A binder for this site on the DUF3168 domain-containing protein from an Oscillospiraceae bacterium had to suit two kinds of chemistry at once. The target's strands and loops put aromatic rings, which favor nonpolar company, beside amides and charged groups, which need polar partners once buried.

Target sequence: MVNDIIQGISAAAATVKNVAFYDSEAEQEFNPPCFFVQPLELDTVPQIMGQEMRMQPFDLQYFPANDEGRNSLYDLAEQLVPILRVLTLQSGQKIRGSNIKYAVQNGNLHLFVNYNVILRPSEETPQMMENLTQDQEVKE

Starting nanobody (VHH): QVQLQESGGGLVQPGGSLRLSCAASGSDFASLEIGWYRQPPGKQREWVATINFNGFTRYADSVKGRFAISRDNAKNTVYLQMNDLKPEDTAVYYCNAFRGLDNSWGQGTQVTVSS

Predicted starting complex, target first:
Amino acid sequence: MVNDIIQGISAAAATVKNVAFYDSEAEQEFNPPCFFVQPLELDTVPQIMGQEMRMQPFDLQYFPANDEGRNSLYDLAEQLVPILRVLTLQSGQKIRGSNIKYAVQNGNLHLFVNYNVILRPSEETPQMMENLTQDQEVKE
Amino acid sequence: QVQLQESGGGLVQPGGSLRLSCAASGSDFASLEIGWYRQPPGKQREWVATINFNGFTRYADSVKGRFAISRDNAKNTVYLQMNDLKPEDTAVYYCNAFRGLDNSWGQGTQVTVSS
């Protein structure tokens, strides 16, 4: 689920800028320009219709080459926003991004996006356990 | 909320070295991106160096090859090793912690490079 979303973000980012892409588990040295993605603290919102909604926020970071300025970072962010609003996973499933924001901080672009997942209630019938689906319900 | 405290500033002759420390408390340090900034006398604060949670580093061109940023997650501390210091490196040095649009700044430490 989180790994599937990271792969979807990677594929989406590559359509805008074809550079190296790393996640939080990468252990190698990186040379700019490159992307990083970091899952952030998971929020759980109140249940709707007996189901718990899981908010999964991400920080998609872009580390520019030294000759790239702030304006090129804002241009990159503006190209990424619409692509991250509807993400296509490797399964072909489409999920919606919400609360998309960006900032240039510490010399890098940070782009924040949430992908929400509705979790099944734990009291539902056992025969459904292996059929858990990752449906996204997004207010955007 | 993270709280930051810089230390290690002082007076040094041109060509000398200093190591600045930025100690963090009150947050999950391992997930923070830490930056060093400096404010020269009468000038705007400028970015110096960044280290992300994976240890990936970037430097401003004016300090590349002379400064080295590092982190010690066991001590919740980021270091800035400054070598071959020049008079133009004179500034108040600040550290910044960034995560999820939240910014925290230290109080700063003075570095003066003068003969």

The structures and effects on binding described here were predictions from a model, and none was measured. Residues were numbered sequentially along each chain, without an antibody numbering scheme. Each design was made from the running best and compared with it.

The first design carried F56H in CDR2, where the phenylalanine lay against target F30, C34, F36 and F63. The variant showed poorer predicted binding. The model could not place it reliably, but a smaller, more polar ring was probably a weak match for this nonpolar patch.

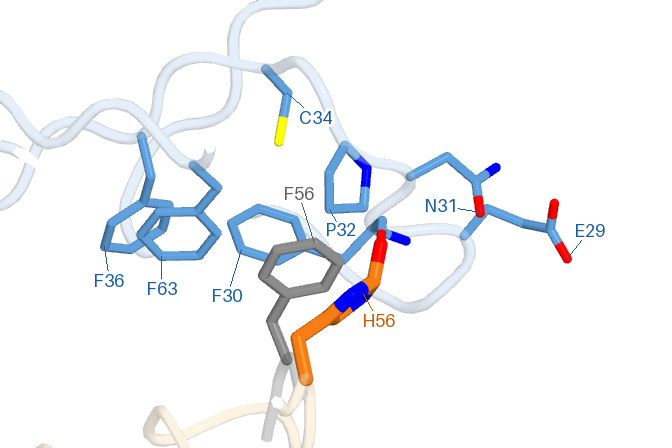
F56H near target F30, C34, F36 and F63, with the old side chain in gray, the new one in orange and target residues in blue. In every panel, a dashed line is a polar contact in that particular model; the description keeps to bonds found in a majority of the models.

N54F replaced a CDR2 asparagine that hydrogen-bonded to the backbone of target D23. When modeled, it appeared to impair binding severely. No dependable complex emerged; phenylalanine could not have kept that bond, and its bulk may also have been hard to accommodate.

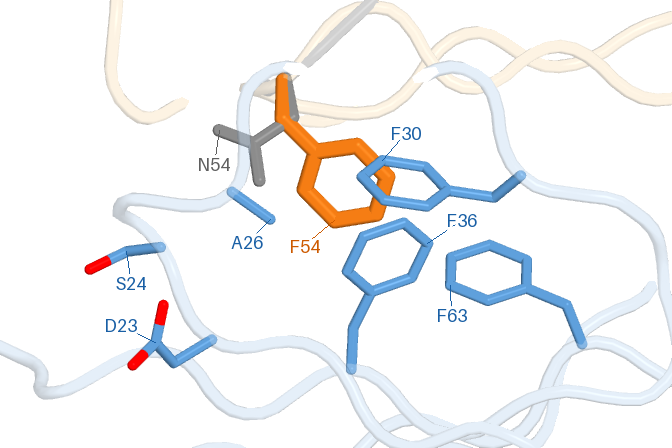
N54F laid onto the earlier design's pose, near target D23, S24 and F30.

E33Q neutralized a CDR1 glutamate that rested against target N106 and hydrogen-bonded to it and to target H110. The mutation pushed predicted binding sharply downward. The binding geometry became uncertain. Since glutamine is nearly the same size, the site probably needed the charge or the two acceptor oxygens of a carboxylate.

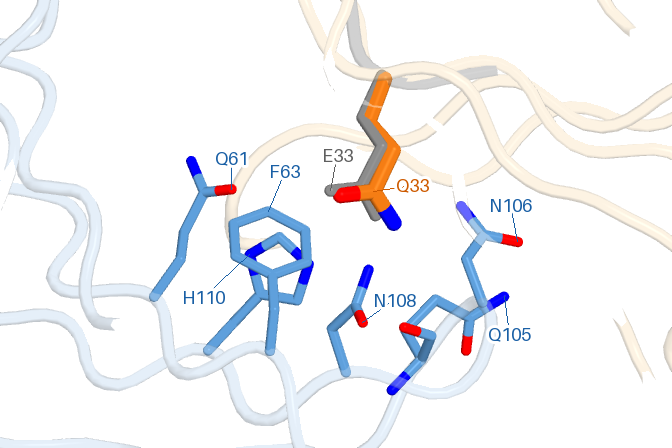
E33Q laid onto the earlier design's pose, near target N106, N108 and H110.

N52L/N54G/F98Y altered three residues: N52 touched target F63, N54 bonded to the backbone of target D23, and F98 in CDR3 sat against target Q105, H110 and F112. Together the mutations decreased the expected affinity. With no trustworthy structure and three simultaneous changes, the loss could not be assigned to any one.

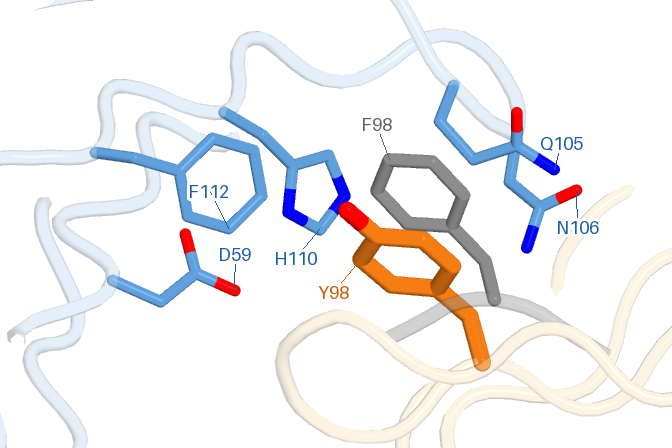
F98Y, one of the three mutations, near target Q105, H110 and F112.

L101V shortened the CDR3 leucine that contacted target K101 and F112. It was predicted to make the binder inferior to the running best. Its placement was unresolved, though the shorter, β-branched valine plausibly fell short of the surface that leucine reached.

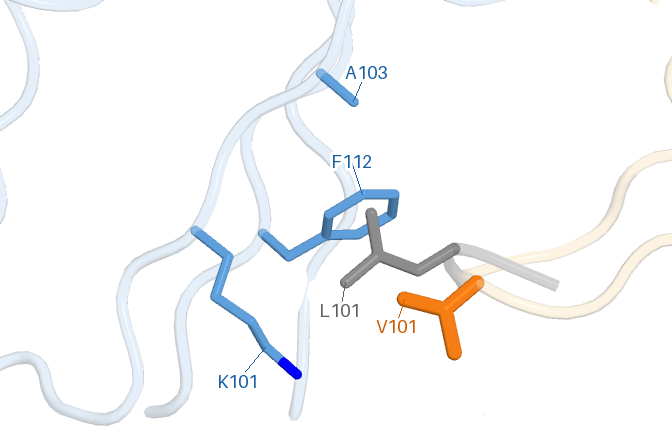
L101V near target K101, A103 and F112.

F98Y/G100N/L101K changed CDR3 where F98 met target Q105, H110 and F112, G100 grazed target L40 and F112, and L101 met target K101 and F112. This variant showed poorer binding in the model, which found no convincing arrangement for it. A new lysine facing target K101 could have been repelled, but that mutation was not tested alone.

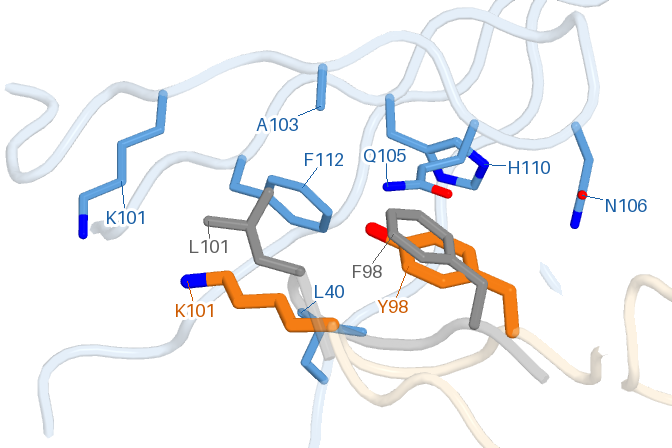
F98Y and L101K near target K101, Q105, H110 and F112.

L101F put an aromatic ring in place of the leucine beside target K101 and F112. The modeled mutation appeared to enhance binding. Phenylalanine kept both contacts and added target A103, while binder N54 gained contact with target F30 and binder R99 with target L40. A broad, flat side chain probably covered these strands more fully. This design became the running best.

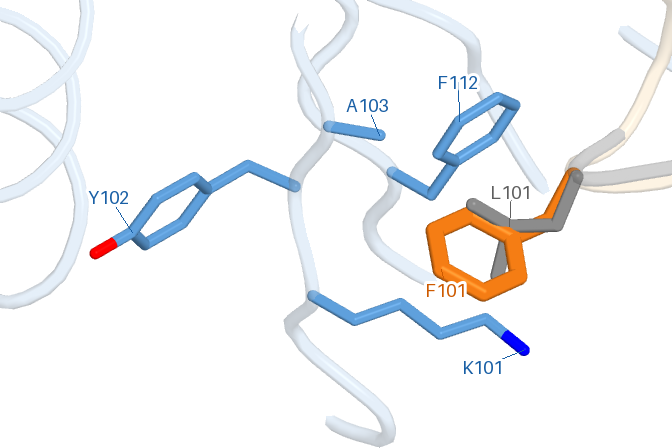
L101F near target K101, Y102, A103 and F112.

I34L/N52M/F101W combined changes in all three CDRs. I34 only brushed target N106, N52 touched target F63, and F101 covered target K101, A103 and F112. The set pushed predicted binding upward. W101 extended to target Y102 and M52 reached both target F36 and F63, while L34 made no persistent contact. Elsewhere, binder K64 gained a hydrogen bond to target N66, binder E33 lost one to target N108, and binder N54 left target F30. Wider nonpolar coverage may have explained the gain, although no single mutation could be credited. All three were carried forward.

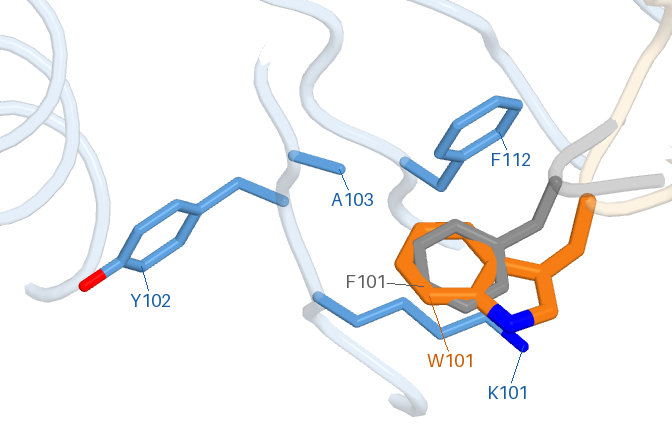
F101W, one of the three mutations, near target K101, Y102, A103 and F112.

N103D charged a CDR3 asparagine that hydrogen-bonded to target Q105. It left the computed affinity about the same. Aspartate kept only a marginal contact with that glutamine, suggesting that the bond contributed little. The running best retained N103.

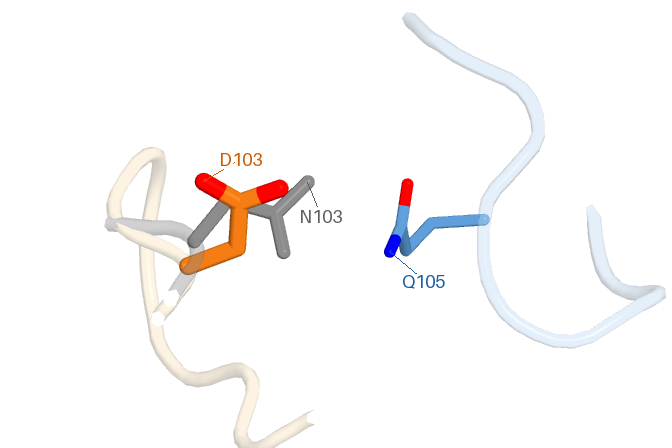
N103D beside target Q105.

F98R exchanged the ring lying against target Q105, H110 and F112 for a long cation. The model rated this binder far inferior to the running best. Arginine hydrogen-bonded to target Q105 but no longer covered target H110 or F112. Among other shifts, binder R58 lost its bond to the backbone of target G107. The new polar contact apparently could not make up for the missing ring.

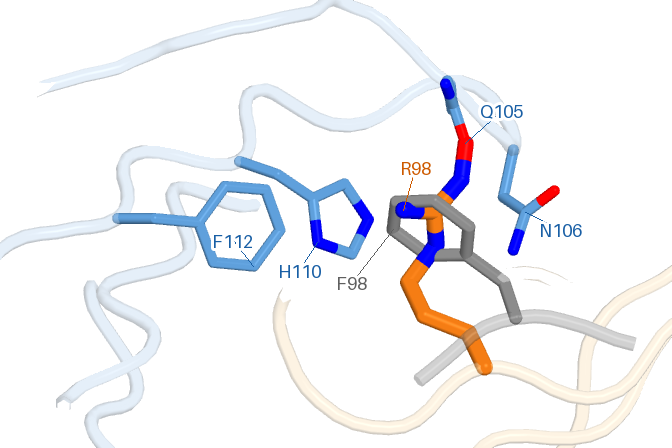
F98R near target Q105, H110 and F112.

W101M replaced the tryptophan that spanned target K101, Y102, A103 and F112. The variant showed much poorer predicted binding. Methionine reached only target A103 and F112. Alongside the gain from L101F, this suggested that the position needed a broad aromatic face and that hydrophobicity alone was insufficient.

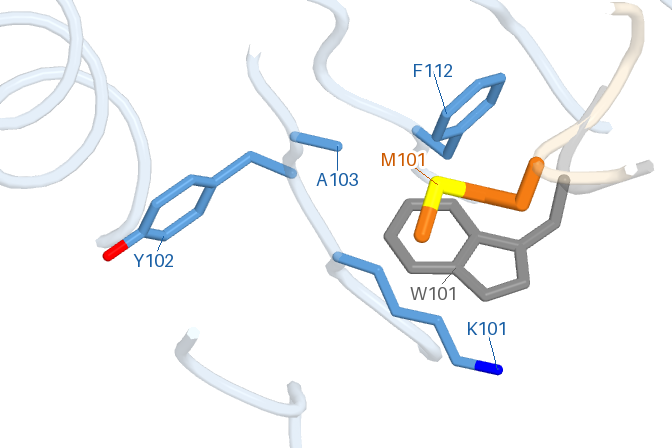
W101M near target K101, Y102, A103 and F112.

T50M changed a CDR2 threonine that touched target N106 and hydrogen-bonded to its backbone. In the model, it appeared to enhance binding. Methionine gave up the bond but stayed against target N106. The longer, flexible side chain may have fitted more snugly, though the contacts alone did not explain the gain. T50M joined the running best.

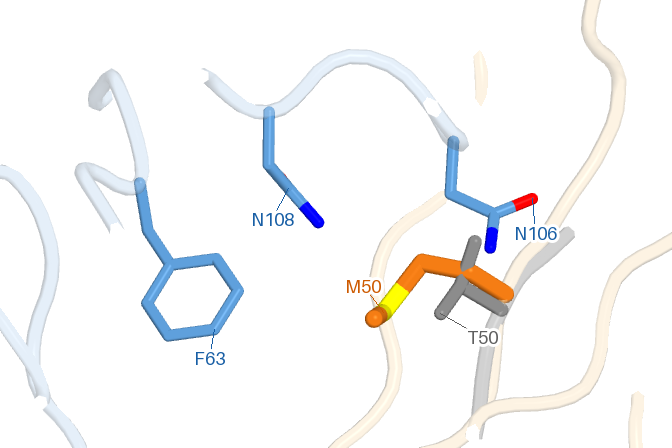
T50M near target F63, N106 and N108.

F56Y added a hydroxyl to the ring now nestled against target F30, P32 and F63. It pushed expected binding downward. Tyrosine kept the same neighbors, so no lost contact accounted for this. As with histidine, polarity in a nonpolar patch was a plausible cost.

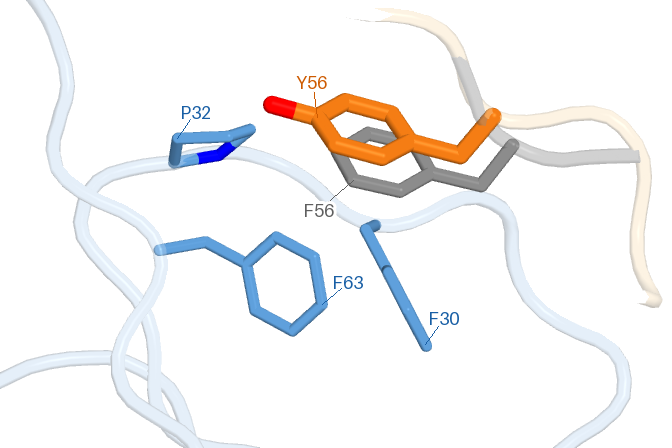
F56Y near target F30, P32 and F63.

A30S/F98Y/D102R changed F98, still against target Q105, H110 and F112, along with A30 in CDR1 and D102 in CDR3, neither of which had a lasting target contact. The combination did not appreciably alter predicted affinity. Y98 preserved the ring's contacts, and S30 and R102 formed none that persisted. Tyrosine therefore seemed tolerable at 98, at least in this company. The mutations were not carried forward.

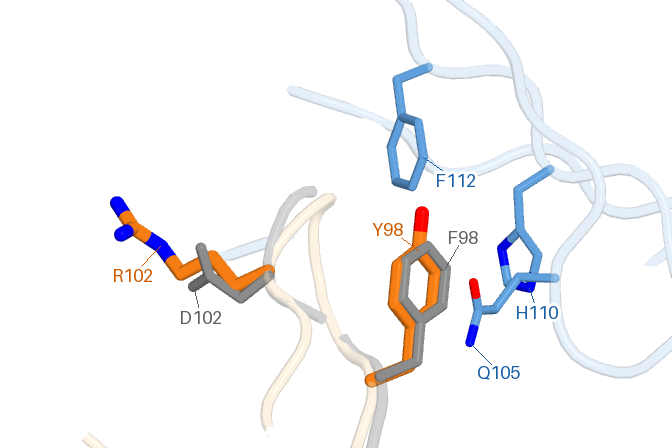
F98Y and D102R, with target Q105, H110 and F112.

R99G removed a CDR3 arginine that hydrogen-bonded to target Q38 and formed a salt bridge with target E41. The resulting binder was predicted to be far inferior to the running best. Glycine made no stable contact, and binder Y37, W47 and R58 each lost an interaction too. The arginine probably anchored the loop, and glycine's flexibility may have compounded its loss.

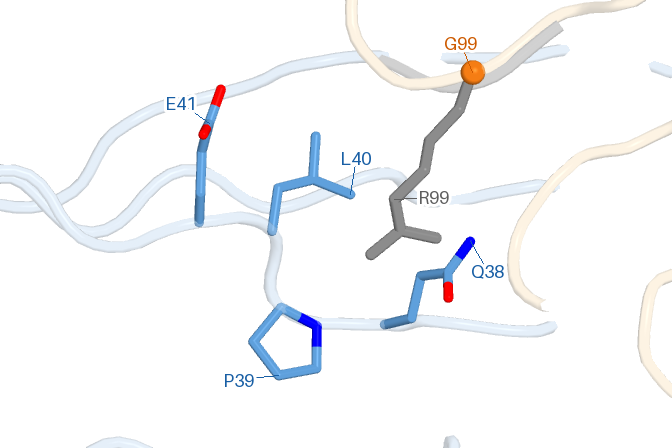
R99G near target Q38, L40 and E41.

G35F placed a large side chain at a CDR1 glycine that lay just within reach of target N106. The variant showed much poorer computed binding. No credible docking was obtained. The ring likely crowded either the space occupied by target N106 or the binder residues around it.

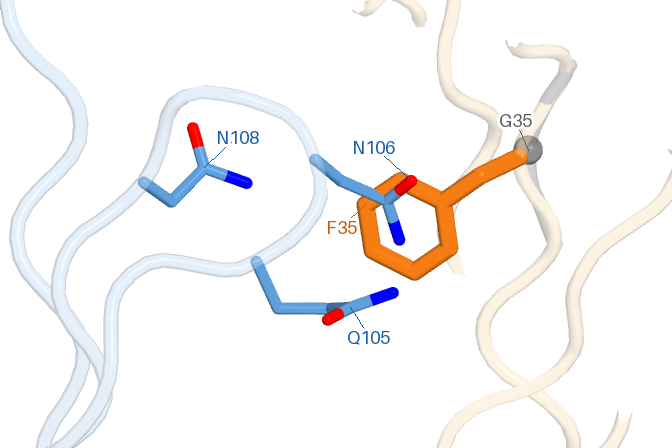
G35F laid onto the earlier design's pose, near target Q105, N106 and N108.

F98P substituted proline for the ring covering target Q105, H110 and F112. When modeled, it appeared to impair binding greatly. Proline touched only target Q105, binder Y37 and N96 lost their hydrogen bonds to that residue, and binder E33 came close to the like charge of target D59. As with arginine, losing the aromatic face probably mattered, and proline may also have distorted the loop.

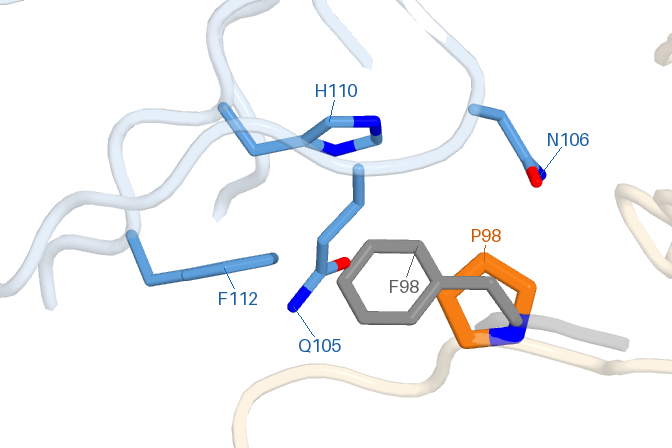
F98P near target Q105, H110 and F112.

E33G/F53V/G100D altered the glutamate bonded to target N106 and H110, the CDR2 phenylalanine touching target F36, and the glycine skimming target L40 and F112. The trio pushed predicted binding far downward and left the complex poorly defined. Removing the carboxylate was a likely contributor given E33Q, but the three effects could not be separated.

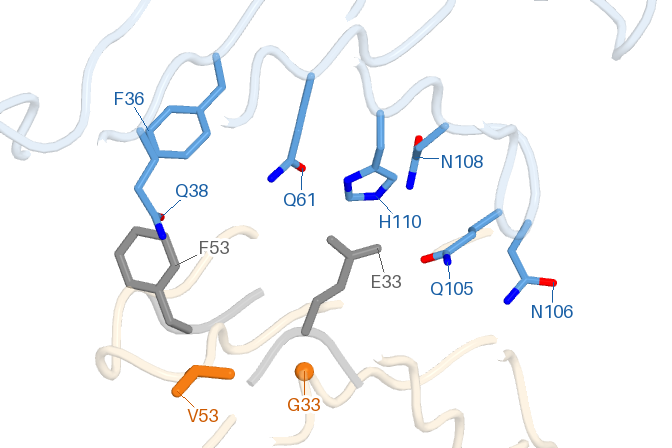
E33G and F53V near target F36, Q38, N106 and H110.

The best design overall was I34L/T50M/N52M/L101W relative to the start. Its predicted binding was far better than that of the starting nanobody, and its interface was modeled with confidence.

Final sequence: QVQLQESGGGLVQPGGSLRLSCAASGSDFASLELGWYRQPPGKQREWVAMIMFNGFTRYADSVKGRFAISRDNAKNTVYLQMNDLKPEDTAVYYCNAFRGWDNSWGQGTQVTVSS

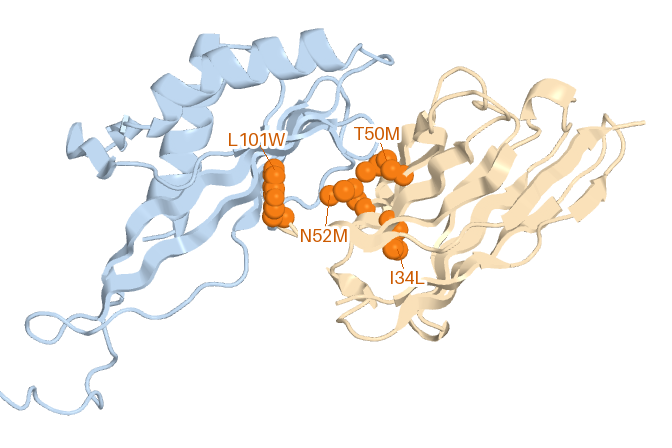
The whole final complex, with the target in pale blue, the binder in pale orange and side chains that differ from the start as orange spheres.

For this target, the predictions favored aromatic coverage combined with a few polar anchors. Binder position 101 did best with a large ring across target K101, Y102, A103 and F112, and 98 needed a ring against target Q105, H110 and F112. Position 56 preferred phenylalanine against target F30, P32 and F63, with M52 and F53 covering nearby target F36. The anchors were the binder's E33 carboxylate, facing target N106 and H110, and its R99 cation, facing target Q38 and E41. Around target N106, the model favored methionine at binder position 50 and glycine at 35. Binder Y37, W47, R58 and N96 also contacted this loop and the adjoining strand, but were never varied. The predictions argued against polar rings at 56, nonaromatic side chains at 98 or 101, phenylalanine at 35 or 54, and removing the charged side chain at 33 or 99.